Target, flavodoxin: MKKIGLFWGSTTGNQEEASELLQQHMEEAGYEVDSYDIRSTDLSKMLEYSNLIIGCPTWNVGELQEDWEEVFLEYRKMDFSNITGAFFGVGDQISYSFNYLDAVGLLAKPFMNNGGKLIGKWPTEGYEFDESEALEGDEFLGLGVDNDNEEELTEERIANWAEFIKDKFQ

Starting design, a 74-residue minibinder: QNEVEESKIRAVELVAIFIKNSKKKFRKMKAQGASKAKLKKFVKKAPKNLKPVAEYHARRIARAKAREERRRRQ

The predicted pose of the binder on its target:
């Protein structure tokens, strides 16, 4: 059975709930998923997996969630060679429309720069944001979830993204 | 390093940026024909968004102080 390490940070619980739902879908797709709250996890744990899913909400007008912020200097030095990773984040695309999903961009870019293979880019079509550090052409570097403005879409977005990425891991 | 001072300065900067961006977004939504209901919802939410940001910075400052105190106790 293929394994995924799911690493997430959450302050208000929205990212935690999204991560739980994603885990259910990936397990149904046949993966063994080990879930880690970054607040209480040694980052070296990430290097035990060939497949990663990384979740981080955007805070402070384009900054990382606080637990991710505390470990970011270590994270950006890590060697992700031969590791496949997918990124997702919760955020408010209206109230923070100039910084939507910035945390996804802040984490995904060092991952790729340090040898990681990024999967799970997601179309920007249907989102009402203005600017994003996660933007690459017409795609985000990962999945965007918005419980503040579009909570009714959350389960569908997560299910569809899981279906999209399930065949792209090692 | 003056980590506590840097955190306080950053907090002030981010509140100012949030306010500026909120005004810009409001003007953009209005120019794009957003309904009065949508605009009213946006204006009501802005103070609610500032509280979590302020609380985040309070925690960041507290962590910086705790780190400084631990270093001095050694």
């Amino acid at each position: 059975m293929k394994k995924i390490g799911l690493f997430w940070g959450s302050t208000t619980g929205n990212q935690e709930e999204a991560s739980e739902l994603l885990q259910q879908h990936m397990e149904e797709a046949g993966y063994e998923v080990d879930s880690y709250d970054i607040r209480s996890t040694d980052l070296s744990k990430m290097l035990e997996y060939s497949n990663l899913i990384i979740g981080c909400p955007t805070w402070n007008v384009g900054e990382l969630q606080e637990d991710w912020e505390e470990v970011f200097l270590e994270y950006r030095k890590m060697d992700f060679s031969n590791i496949t990773g997918a990124f997702f984040g919760v955020g408010d695309q209206i109230s923070y429309s100039f910084n939507y999903l910035d945390a996804v961009g802040l984490l995904a870019k060092p991952f790729m720069n340090n040898g990681g293979k990024l999967i799970g880019k997601w179309p920007t079509e249907g989102y009402e944001f203005d600017e994003s550090e996660a933007l690459e052409g017409d795609e985000f570097l990962g999945l965007g979830v918005d419980n503040d403005n579009e909570e009714e879409l959350t389960e569908e977005r997560i299910a569809n993204w899981a279906e999209f990425i399930k065949d792209k891991f090692q | 390093q003056n980590e506590v001072e840097e955190s306080k300065i950053r907090a002030v900067e981010l509140v100012a940026i949030f306010i500026k961006n909120s005004k810009k977004k409001f003007r953009k939504m209005k120019a794009q024909g957003a309904s009065k209901a949508k605009l009213k919802k946006f204006v009501k939410k802005a103070p609610k968004n500032l509280k979590p940001v302020a609380e985040y910075h309070a925690r960041r400052i507290a962590r910086a102080k705790a780190r400084e105190e631990r270093r001095r106790r050694q």

The site on flavodoxin consists mostly of loops. They present the hydrophobic side chains of W59, V61, I94, Y96 and F98 among acidic residues such as E63, D92, E128 and D130, and a helix adds E66, E69 and E70. The binder meets this surface with its first and second helices. All structures and effects described here are computed rather than measured, with each outcome resting on how a predicted interface is rated. Mutations are always in the binder, and each candidate is built on and compared with the baseline, the best design so far.

The first candidate carries K24→I, at a first-helix lysine that rests against target F98. Its predicted binding is on par with that of the baseline, and the mutation is not kept. Isoleucine also touches F98, which suggests that either side chain supplies enough hydrocarbon for this contact.

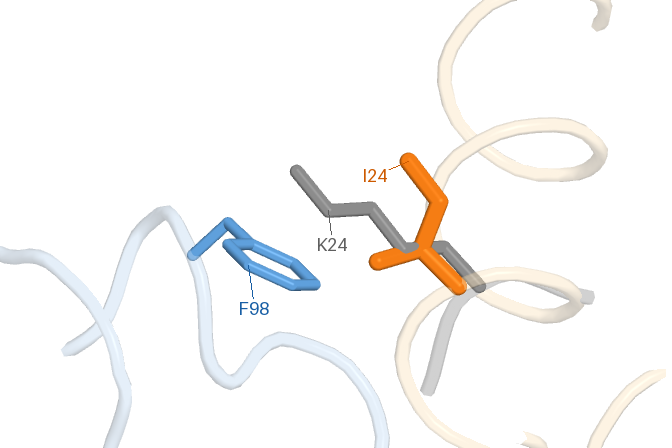
K24→I beside target F98, with the old side chain in gray, the new one in orange and the target in blue. Here and below, any dashes link polar atoms that lie close in one sampled model; the text follows the consensus of the predictions, so the two can differ.

R59→H replaces a second-helix arginine that lies against target E66 and forms a salt bridge with it. The computed outcome is a steep decline in binding. Histidine touches target T11 instead, and binder R60 loses its salt bridge to target E63. Shorter and mostly uncharged, histidine probably cannot reproduce arginine's pairing with the carboxylate.

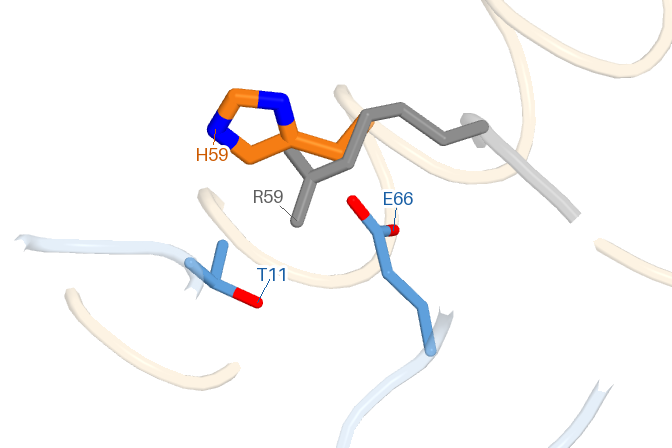
R59→H with target T11 and E66.

F18→Y adds a hydroxyl to a first-helix ring that sits against target V61 and Y96. Modelled binding improves, and this candidate becomes the baseline. Tyrosine keeps the same partners, while binder H57 eases away from target N60. A more polar ring may suit these loops, but the contacts do not explain the gain.

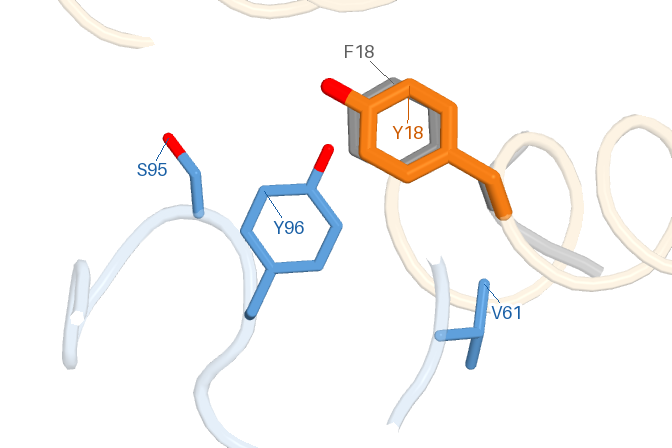
F18→Y with target V61, S95 and Y96.

K25→R/N49→Y alters both helices. K25 touches target S97 and F98, hydrogen-bonds to S97 and pairs with D130, while N49 hydrogen-bonds to target S95. The substitutions greatly reduce predicted affinity. Arginine bridges target E128 and D130 but loses the S97 hydrogen bond. Tyrosine lies against target S95 and Y96 and bonds to D92, and binder K45 loses its bridge to target D148. The larger side chains may disturb the polar network, though neither can be singled out.

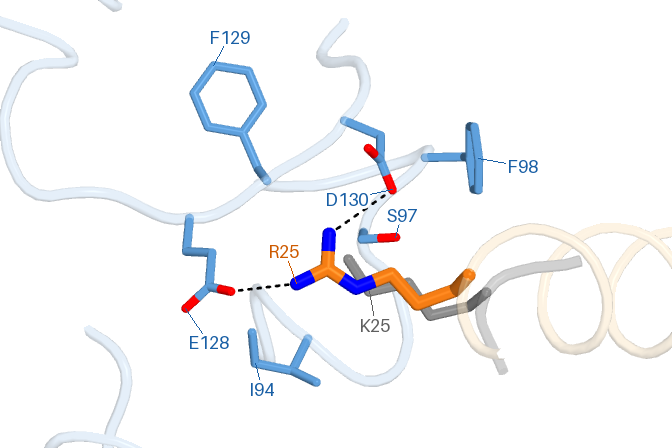
K25→R with target S97, F98, E128 and D130.

K25→E/F42→W reverses the charge of the lysine paired with target D130 and enlarges a second-helix ring that contacts target I94. The change is predicted to hurt binding severely. No reliable placement of the binder emerges, so its new contacts are unknown. Repulsion from D130 and crowding at I94 are both plausible causes.

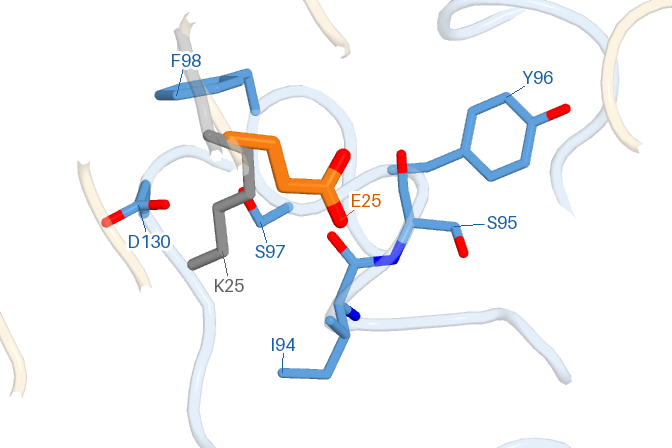
K25→E superimposed on the baseline pose, near target S97, F98 and D130.

In Y56→Q/R59→H, the original tyrosine lies against target W59, N60 and E66 and hydrogen-bonds to E69 and the L64 backbone, and the arginine pairs with target E66. With these mutations, expected affinity is compromised. Glutamine retains W59 and N60 and bonds to the latter, but gives up the tyrosine's hydrogen bonds. Histidine here hydrogen-bonds to E66, which may be why the penalty is milder than for R59→H alone on the earlier baseline.

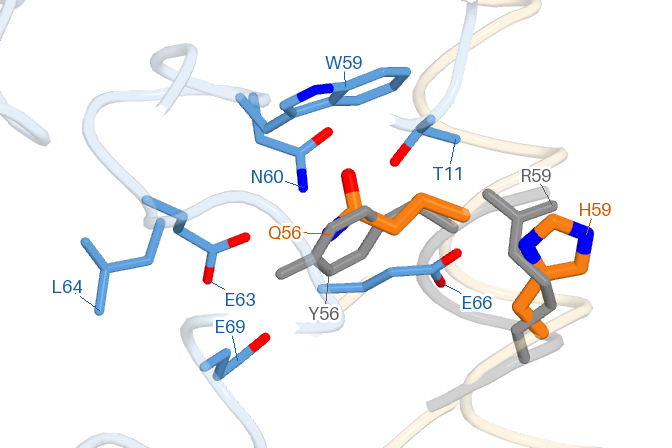
Y56→Q/R59→H with target W59, N60, L64, E66 and E69.

N21→Q lengthens a first-helix amide that touches target F98. Computed binding is about equal to that of the baseline, which stays in place. Glutamine keeps the F98 contact and reaches target N99 with a hydrogen bond. That bond may only just repay the cost of displacing water and ordering a longer side chain.

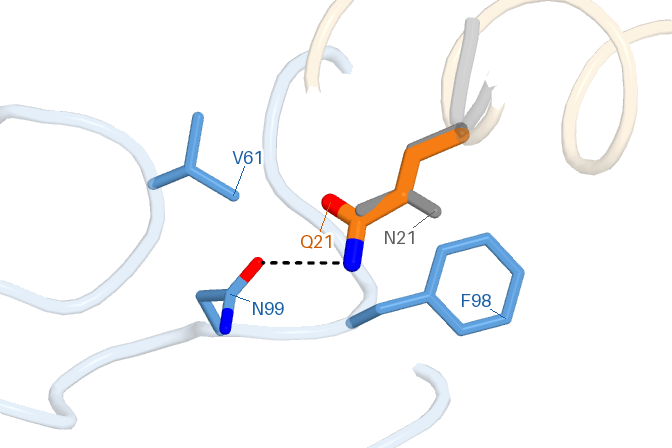
N21→Q with target V61, F98 and N99.

Y18→Q/H57→R replaces the ring against target V61 and Y96 and a second-helix histidine that grazes target N60. The predicted result is a large decline in binding. The binder adopts a different pose, in which neither new residue holds a consistent contact. Loss of the aromatic ring may unseat the first helix, although the arginine could also contribute.

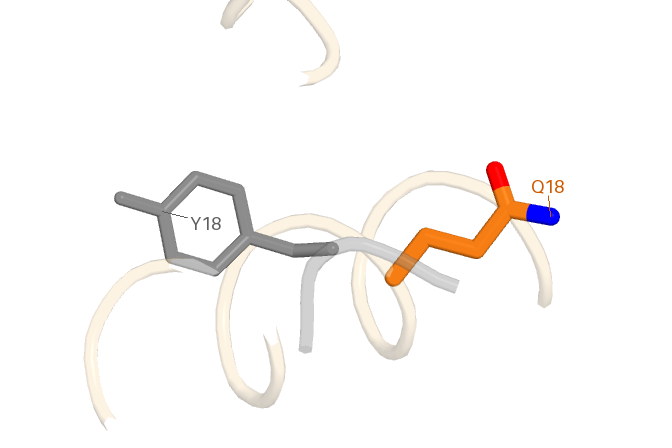
Y18→Q, with the baseline binder overlaid on the candidate's pose and no target residue near enough to draw.

L14→N/R59→I changes a first-helix leucine next to target N60 and the arginine paired with target E66. Modelled binding worsens sharply. Both new residues still touch those partners, but isoleucine cannot form a salt bridge. Binder R63 also loses its bridge to E66, and binder K25 its hydrogen bond to target S97. Leaving E66 without these countercharges is a likely cost, perhaps compounded by the loss of hydrophobic surface at position 14.

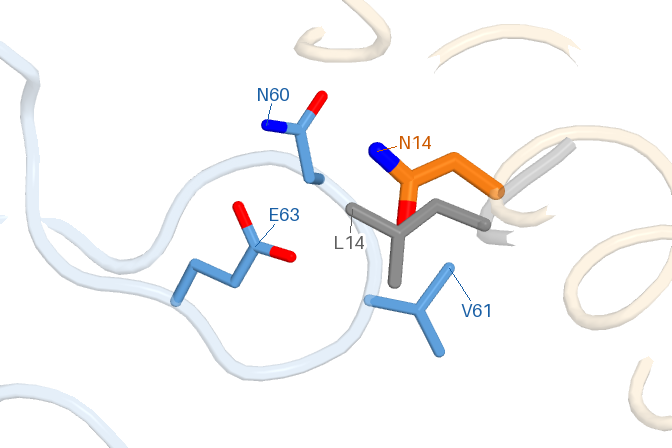
L14→N with target N60, V61 and E63.

K38→E/R67→H affects opposite ends of the second helix's binding face, where K38 forms a salt bridge with target E128 and R67 with target E70. The change is expected to hurt binding. Glutamate finds no lasting partner, and histidine only brushes E70. These outlying charge pairs appear to contribute, though their shares cannot be separated.

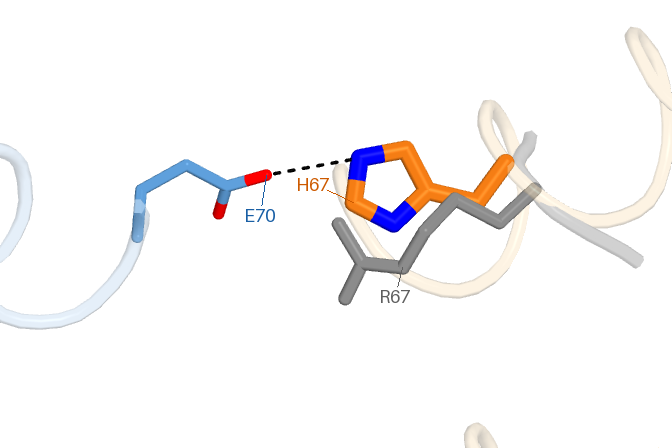
R67→H with target E70.

I17→W/K45→A enlarges a first-helix residue resting on target V61 and removes a second-helix lysine that bridges target D92 and D148. Together the mutations leave predicted affinity badly compromised. The pose is too uncertain for contacts to be assigned. Tryptophan may be too bulky beside V61, and alanine offers the acidic residues no countercharge.

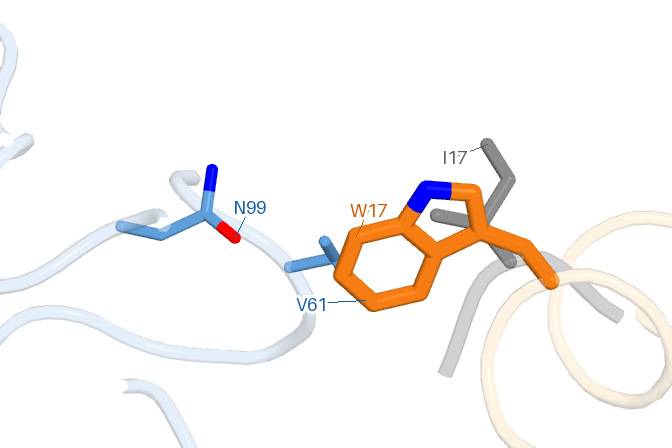
I17→W superimposed on the baseline pose, with target V61 and N99.

Y18→F/K24→L removes the hydroxyl from the ring against target V61 and Y96 and replaces the lysine on target F98. Computed binding is worse than that of the baseline. Both positions keep their partners, and binder L14 gains contact with V61, but binder K25 loses its hydrogen bond to target S97. Since F18→Y was favorable and K24→I neutral, the missing hydroxyl is the likelier cause, although leucine is not tested alone.

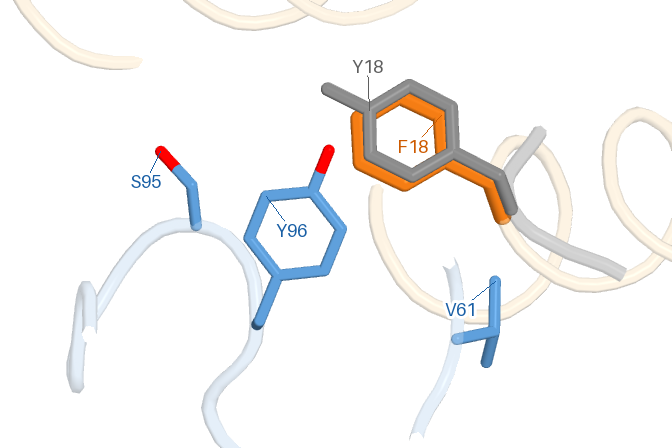
Y18→F with target V61, S95 and Y96.

K45→L/V53→W replaces the lysine paired with target D92 and D148 and a second-helix valine that only skims target W59, N60 and Y96. The modelled outcome is a decline in binding. Tryptophan settles against target N60, V61 and Y96 and hydrogen-bonds to Y96, whereas leucine makes no persistent contact. The lost salt bridges may outweigh the added packing, or the large ring may itself fit poorly.

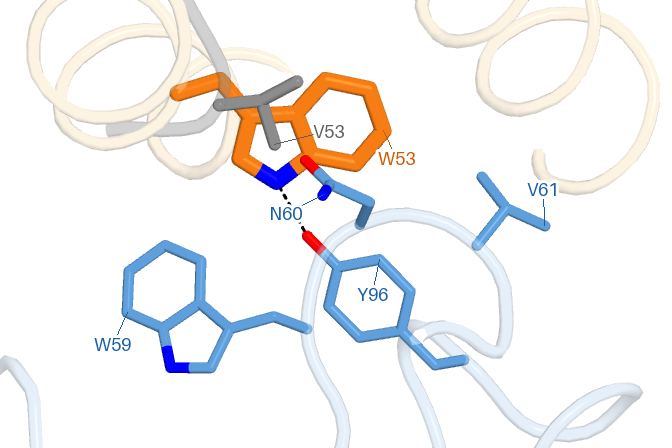
V53→W with target W59, N60, V61 and Y96.

N21→Q/V53→M lengthens both the amide on target F98 and the valine at the fringe of target W59, N60 and Y96. Predicted binding improves, and both mutations enter the baseline. Glutamine again bonds to target N99, and methionine nestles against N60 and Y96. Nearby, binder Y56 trades contact with target N60 for E63, binder H57 gains a hydrogen bond to E63, and binder P52 leaves W59. Because N21→Q alone was neutral, methionine appears to make the difference, possibly in concert with glutamine. Its flexible side chain probably fills space that valine cannot reach.

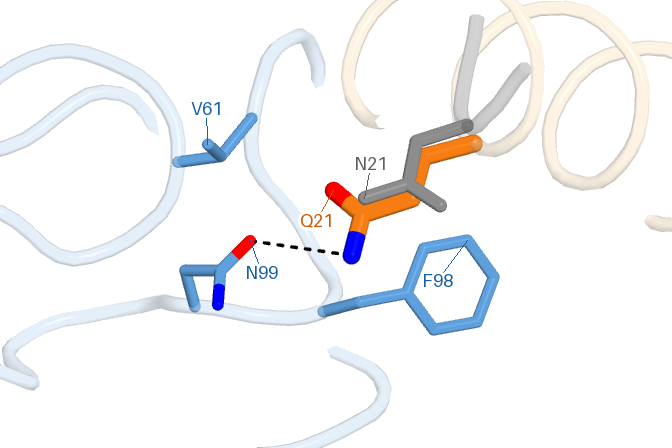
N21→Q shown among target V61, F98 and N99.

K45→E/H57→R reverses the charge facing target D92 and D148 and replaces the histidine now bonded to target E63. The substitutions reduce computed affinity. Arginine forms a salt bridge with E63, but glutamate has no stable partner. Binder N49 also loses its bond to target S95, and binder M53 its contact with target Y96. Repulsion at position 45 may loosen the hold on this loop.

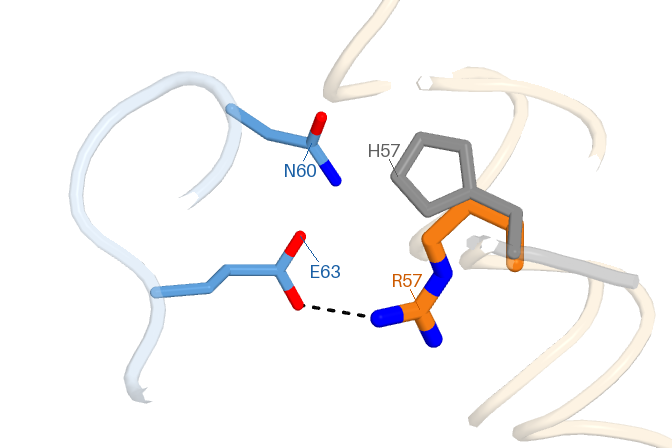
H57→R with target N60 and E63.

K25→M/K38→H removes one lysine that engages target S97 and D130 and another that pairs with target E128. The change is predicted to hurt binding greatly. The binder cannot be positioned with confidence, so contacts offer no explanation. A reasonable inference is that this acidic loop needs positive charge opposite it.

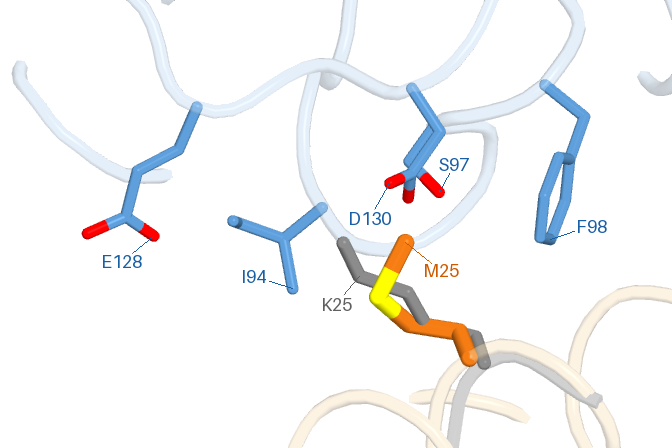
K25→M superimposed on the baseline pose, near target S97, E128 and D130.

K38→Q/R59→M puts neutral side chains in place of those forming salt bridges with target E128 and E66. The resulting binder has a far lower expected affinity. Glutamine loses touch with the target, while methionine lies against E66 without pairing with its charge. Binder F42 separates from target I94, and binder Y56 and H57 from target E63. As with isoleucine at position 59, nonpolar contact seems a poor substitute for a salt bridge, though the loss of K38 may share the blame.

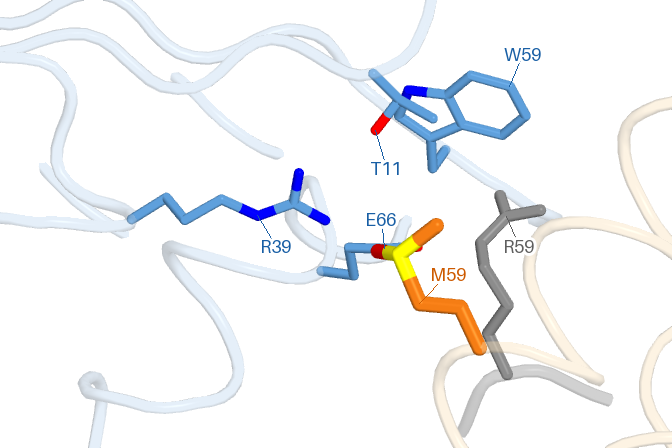
R59→M with target T11, R39, W59 and E66.

Q21→M/R60→Y replaces the glutamine that contacts target F98 and N99 and a second-helix arginine that bridges target E63 and E69. Modelled binding is much worse than that of the baseline. No dependable pose is obtained. Methionine lacks the amide that bonded to N99, and tyrosine brings an uncharged ring to an acidic patch, so either could be responsible.

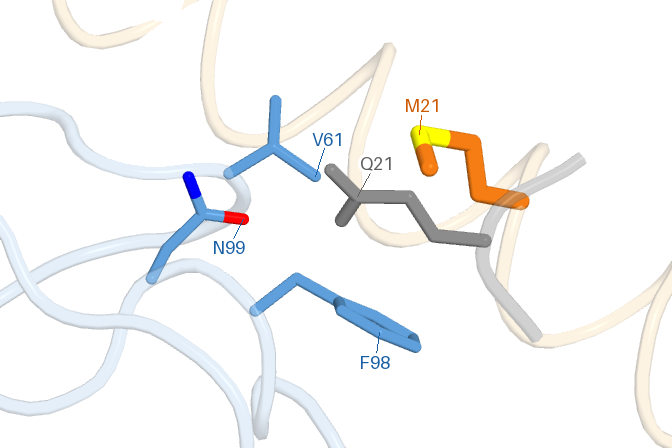
Q21→M superimposed on the baseline pose, with target V61, F98 and N99.

The best design overall carries F18→Y/N21→Q/V53→M. Its interface is modelled with confidence, and it is predicted to bind far better than the starting design.

Final design: QNEVEESKIRAVELVAIYIKQSKKKFRKMKAQGASKAKLKKFVKKAPKNLKPMAEYHARRIARAKAREERRRRQ

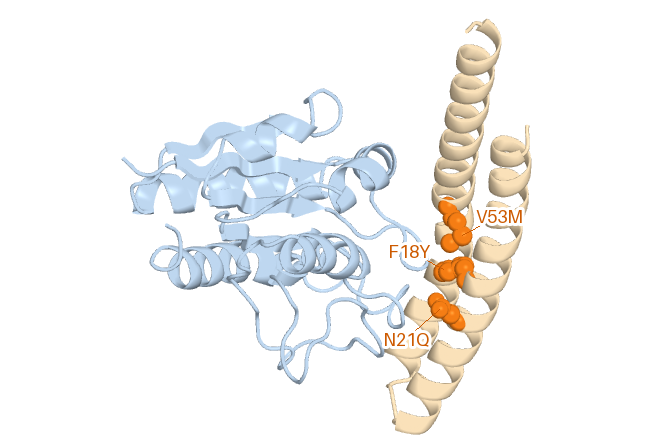
The whole final complex, with flavodoxin in pale blue, the binder in pale orange and the side chains that differ from the start as orange spheres.

Against this site, the predictions favor a binder that combines hydrophobic packing on the loops with long, positively charged side chains facing the acidic residues. The clearest case for charge is binder R59 opposite target E66, since every candidate that replaces it fares worse. Evidence from paired mutations also supports keeping binder K25 and K38 opposite target D130 and E128, binder K45 opposite target D92 and D148, and binder R60 and R67 along target E63, E69 and E70.

For packing, the predictions prefer tyrosine at binder position 18, against target V61 and Y96, and methionine at 53, against target N60 and Y96. Binder Y56, which covers target W59 and bonds to the L64 backbone, also appears worth retaining. Position 21 accepts either amide, and position 24 tolerates isoleucine. The changes to avoid are neutralizing or reversing the salt-bridging residues and, less certainly because they occur only in paired mutations, introducing larger aromatic rings at positions 17, 42, 49 or 53. Added contacts alone do not ensure better predicted binding, particularly when an existing charge pair is lost.